A lone phenylalanine sits among lysines and arginines on one helix of the target, an antibiotic biosynthesis monooxygenase from Pseudomonadota. The binder is a nanobody, and both chains are numbered sequentially, not by an antibody scheme. Every structure here is predicted, and every outcome is computed from those structures rather than measured.

The target sequence is MSAALKRPRRPRHPETDPEGGTMLGIIATLTIKPGTNAAFEETMGKLAAAVRAGEPGNKLYALHKTDDANVYVMLERYDDQAALDAHRASPHFKDLGRKLGDYLAARPQVQVMQEV

The starting nanobody is QVQLQESGGGLVQAGGSLRLSCAASGGKFSRYDMGWFRQAPGKEREFVAASDAFGVTTYYADSVRGRFTISRDNAKNTVYLEMNSLKPEDTAVYYCAADQPLGLGIEDGKNIDFWGQGTQVTVSS

Each step is compared with the parent, the best design so far. The first parent is the starting nanobody, which the prediction cannot place reliably on the target.

The first step, Q100Y in CDR3, is predicted to be harmless but no help. The new tyrosine rests against target Lys94, yet that contact brings no advantage, and the parent stays.

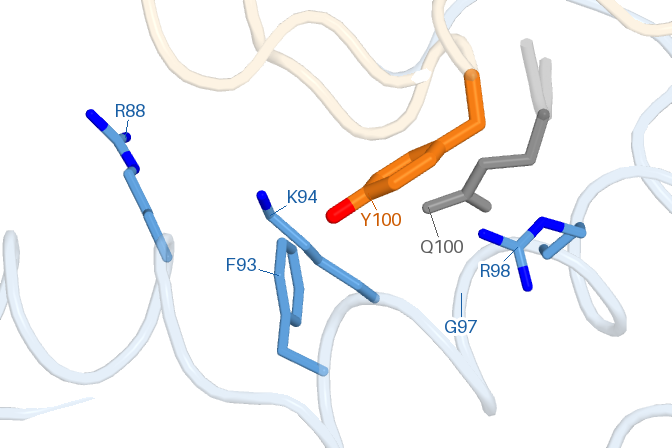
Q100Y near target Phe93, Lys94 and Arg98, with the old side chain gray, the new one orange and target residues blue. In every panel, a dashed line is a polar contact in that particular model; the text follows the consensus of the predictions, so the two can differ.

Next, P101W, L102F and N111I go into CDR3 together, and the variant comes out behind in the prediction. The bulkier, more hydrophobic loop still finds no dependable position, so contacts cannot explain the decline.

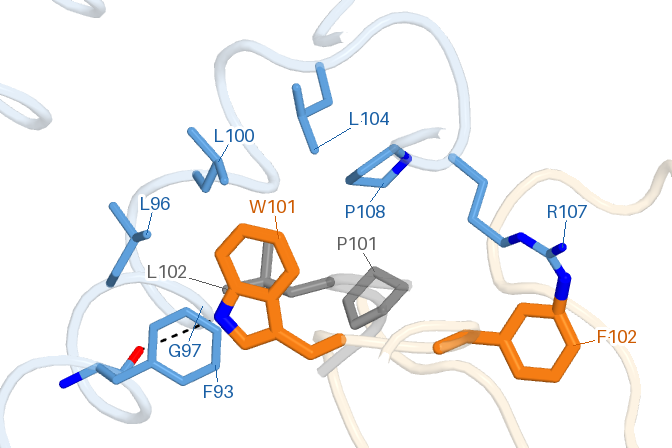
P101W and L102F, with target Phe93, Gly97, Leu100 and Pro108.

Combining K28R in CDR1, Y59R in CDR2 and N111D in CDR3 leaves the prediction about level. Charge is redistributed across the loops, but the placement remains uncertain and none of the replacements is kept.

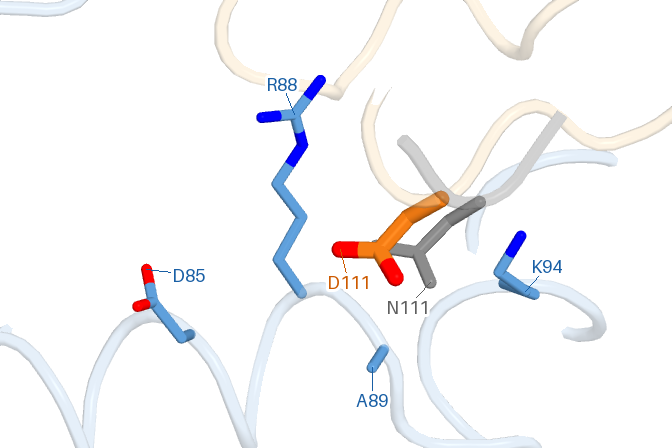
N111D, with target Asp85, Arg88, Ala89 and Lys94.

F54Q in CDR2, made with D99W and G103A in CDR3, is predicted to be harmful. The set gives up a phenyl ring, a negative charge and a flexible glycine, but neither design docks reliably, and no single replacement can take the blame.

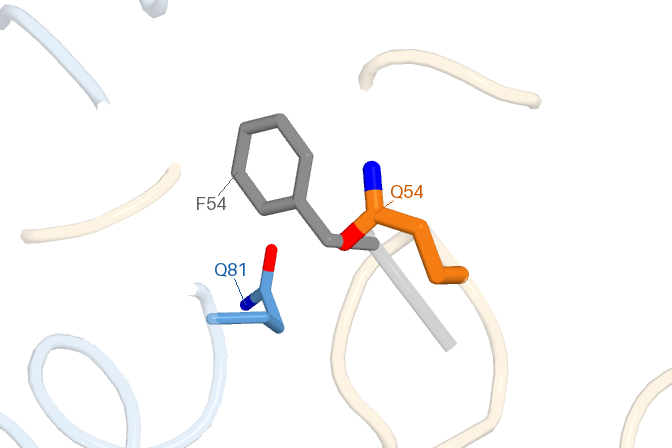
F54Q beside target Gln81, with the old binder laid onto the new pose.

With Y59D alone in CDR2, the prediction hardly moves. The aspartate makes no lasting contact with the target, and the binder keeps Tyr59.

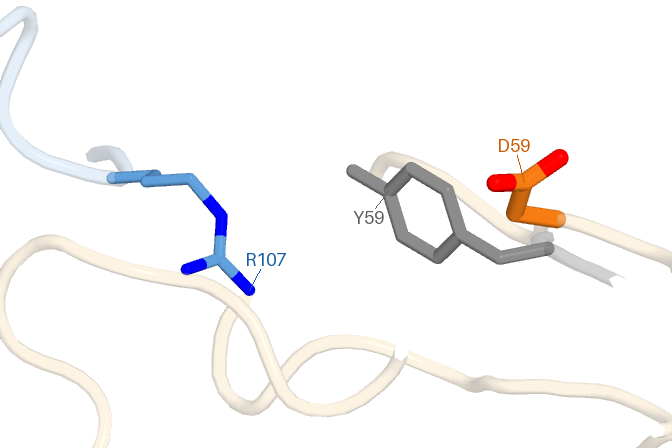
Y59D and target Arg107.

G105K in CDR3 comes out even with the parent. The lysine adds length and positive charge without finding a steady partner on the target, so it is set aside.

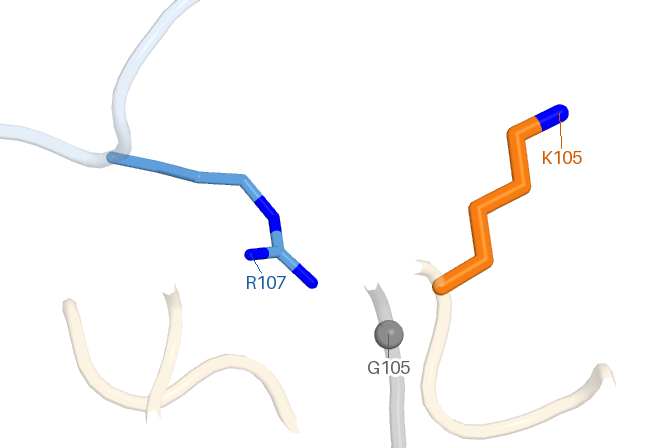
G105K and target Arg107.

The next step, D33E in CDR1, comes out far ahead in the prediction. Where the parent has no settled position, binder Glu33 now forms a salt bridge with target Arg107. Glutamate carries the same charge as aspartate one carbon farther out, and in this parent the extra reach may help the complex settle. The variant becomes the new parent.

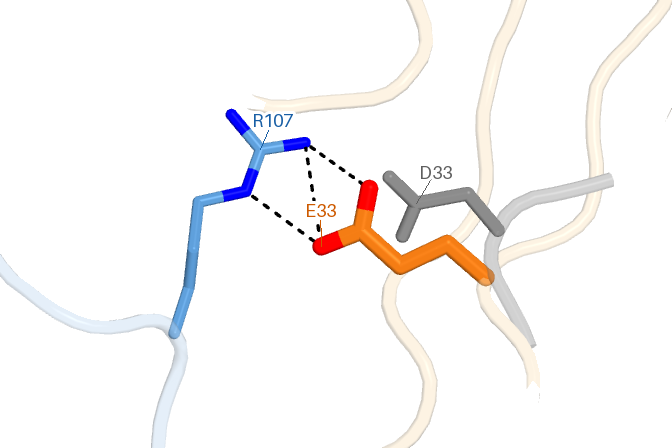
D33E and target Arg107.

Q100M, L102R and G103Y, all in CDR3, are together predicted to be very harmful. In the parent, binder Gln100 lies against target Lys94, Gly97 and Arg98, and binder Leu102 against target Phe93, Gly97 and Leu100. The methionine retains only Arg98, and the new arginine merely grazes the target. Binder Tyr103 does more than the glycine, meeting target Ala28, Leu30, Phe93 and Pro108 and hydrogen bonding to Glu76. However, binder Lys28 and Asp99 lose their respective salt bridges to target Asp102 and Lys94, and binder Tyr32 leaves target Arg98. Placing a charge on a hydrophobic patch is a plausible cause, though this step does not isolate it.

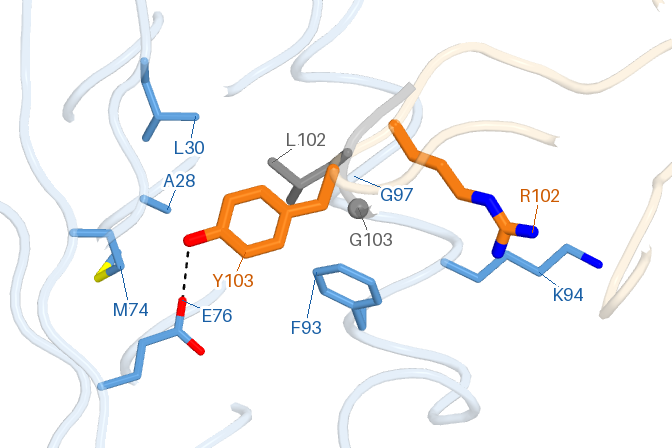
G103Y and L102R, with target Ala28, Leu30, Glu76, Phe93 and Gly97.

L104Y in the binder's CDR3 is predicted to be helpful. The leucine touches target Arg88 and Val110, and the tyrosine keeps these while adding Ile26, Leu84 and Phe93. Target Arg88 also gains a salt bridge from binder Asp108 and contact with binder Asn111. The broad ring probably covers this surface better, and it is carried forward.

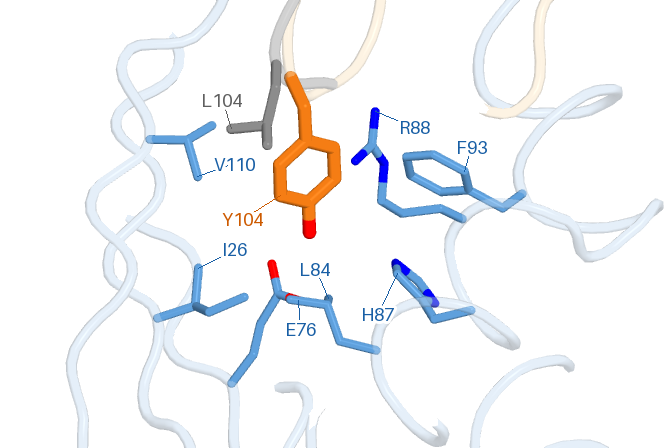
L104Y among target Ile26, Leu84, Arg88, Phe93 and Val110.

Y32W in CDR1 puts the design behind in the prediction. Both rings lean on target Arg98, so the larger one gains no new partner, and the contacts leave the loss unexplained. Binder Tyr32 stays.

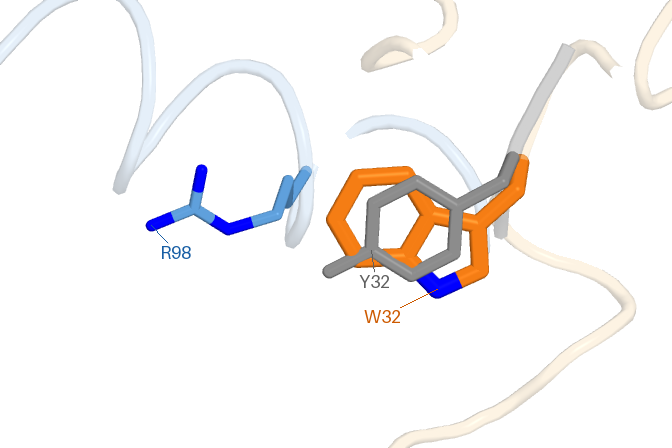
Y32W and target Arg98.

Q100G in CDR3 comes out ahead in the prediction. The glutamine's packing against target Lys94, Gly97 and Arg98 shrinks to a faint touch on Arg98, and other contacts shift. Binder Tyr59 gains a hydrogen bond to target Arg107, and binder Leu102 trades target Leu100 for Pro108. Binder Tyr104 leaves target Ile26 and Leu84 and hydrogen bonds to Asp85. Glycine allows backbone shapes that other residues resist, which may let the loop seat its other side chains better. This design becomes the parent.

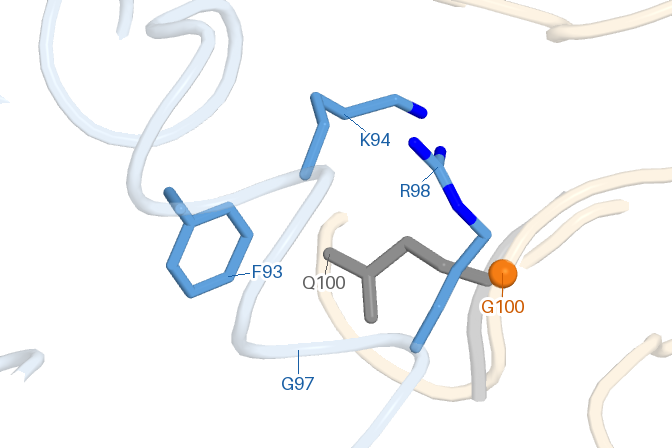
Q100G, with target Phe93, Lys94, Gly97 and Arg98.

E33D in CDR1, joined by L102I and D108E in CDR3, is predicted to be helpful. Binder Asp33 keeps the salt bridge to target Arg107, so glutamate's length is not essential in this setting. Binder Ile102 meets target Phe93, Gly97 and Pro108 just as the leucine does, and by now neither acid at binder position 108 has a steady partner. These unchanged contacts do not account for the gain, and the replacements are carried forward as a group.

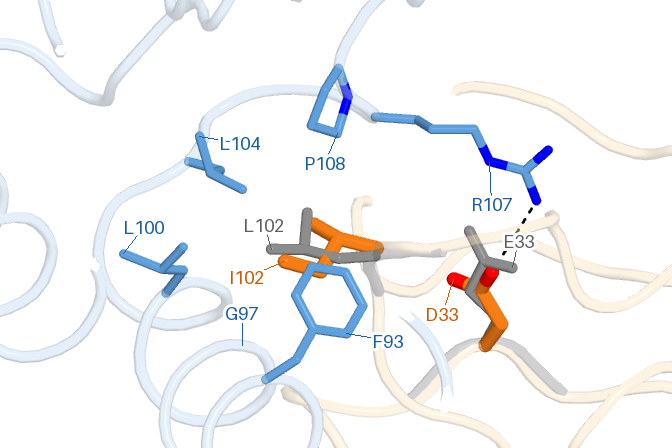
L102I and E33D, with target Phe93, Gly97, Arg107 and Pro108.

I102F in CDR3 falls far behind in the prediction. The ring keeps the isoleucine's partners and also reaches target Leu30, Leu100 and Leu104, but neighbouring binder Pro101 comes away from target Gly97 and Arg98. The added bulk seems to lever that part of the loop off the helix: a side chain can touch more while the whole interface fares worse.

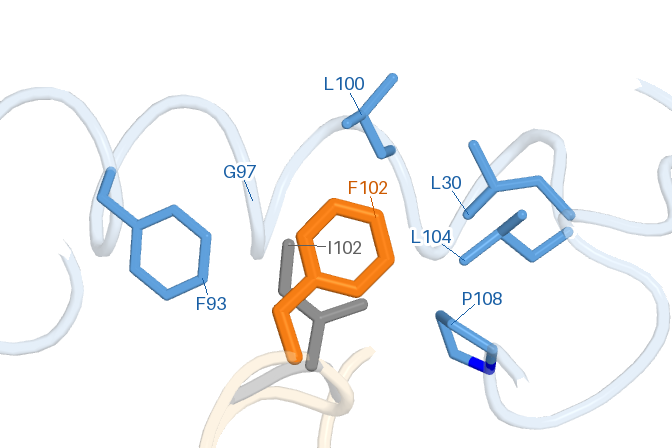
I102F among target Leu30, Phe93, Gly97, Leu100, Leu104 and Pro108.

At the same position, I102N is predicted to be very harmful. Of the isoleucine's partners, asparagine holds only target Phe93. Binder Arg31 stops packing against target Arg98 and Lys99, and binder Asp33 loses its bridge to target Arg107. Contacts gained by binder Tyr104 with target Phe93 and Val110, and a bridge from binder Glu108 to target Arg88, do not compensate. A polar amide probably suits this greasy patch poorly, and the isoleucine stays.

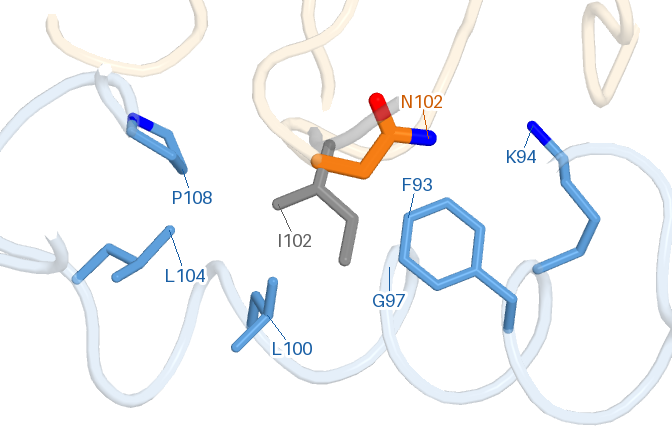
I102N, with target Phe93, Gly97 and Pro108.

With R31D in CDR1, the design comes out behind in the prediction. The arginine lies along target Arg98 and Lys99 and forms a salt bridge with target Asp102. The aspartate instead brings a negative charge close to that same acid, likely turning attraction into repulsion.

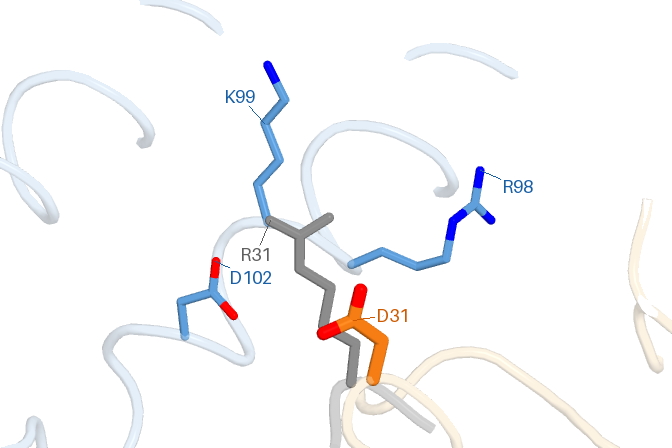
R31D, with target Arg98, Lys99 and Asp102.

P101K in CDR3 is predicted to do great harm. The proline sits against target Gly97 and Arg98, whereas the lysine variant cannot be placed with confidence. Losing the ring's rigidity, or adding positive charge beside a basic helix, could be responsible. The parent stands.

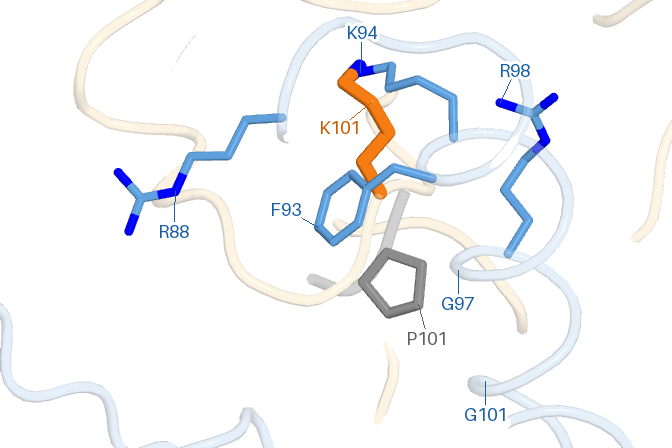
P101K near target Lys94, Gly97 and Arg98, with the variant laid onto the earlier design's pose.

The best design overall carries Q100G, L102I, L104Y and D108E, with binder position 33 back at its original aspartate. It comes out far ahead of the start in the prediction, and its interface is modelled with confidence.

Its sequence is QVQLQESGGGLVQAGGSLRLSCAASGGKFSRYDMGWFRQAPGKEREFVAASDAFGVTTYYADSVRGRFTISRDNAKNTVYLEMNSLKPEDTAVYYCAADGPIGYGIEEGKNIDFWGQGTQVTVSS

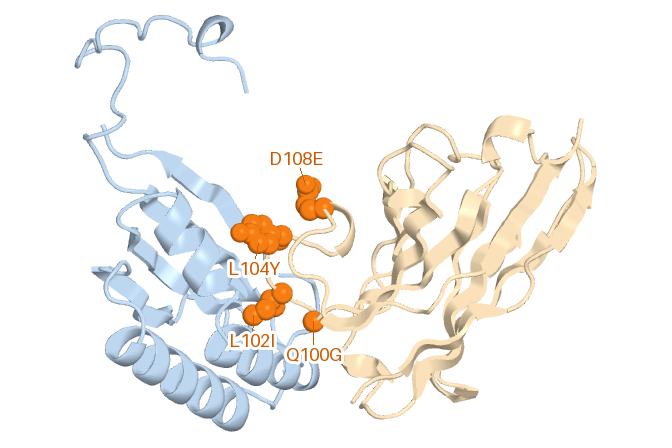
The whole final complex, with the target pale blue, the binder pale orange and side chains that differ from the start as orange spheres.

Against this target, the predictions favor a compact hydrophobic centre surrounded by complementary charges. At that centre they prefer a medium, branched side chain such as binder Ile102 on target Phe93, Gly97 and Pro108, preceded by binder Gly100 and Pro101. Aromatic residues flank it: binder Tyr104 on target Asp85 and Arg88, binder Tyr32 on target Arg98, binder Tyr59 on target Arg107, and binder Phe54 along the target loop from Leu104 to Arg107.

Around these, the modelled interface pairs binder Asp33 and Glu107 with target Arg107, binder Asp99 with target Lys94, and binder Asp113 with target Lys94 and Arg98. Binder Asn111 adds a backbone hydrogen bond to target Lys94, while binder Lys28 and Arg31 answer the acidic target Asp102. Several of these roles rest on the modelled structure alone, without a single replacement to test them. On the binder, the predictions disfavor a bulky ring or a polar side chain at position 102, lysine in place of Pro101, tryptophan at position 32 and an acid at position 31.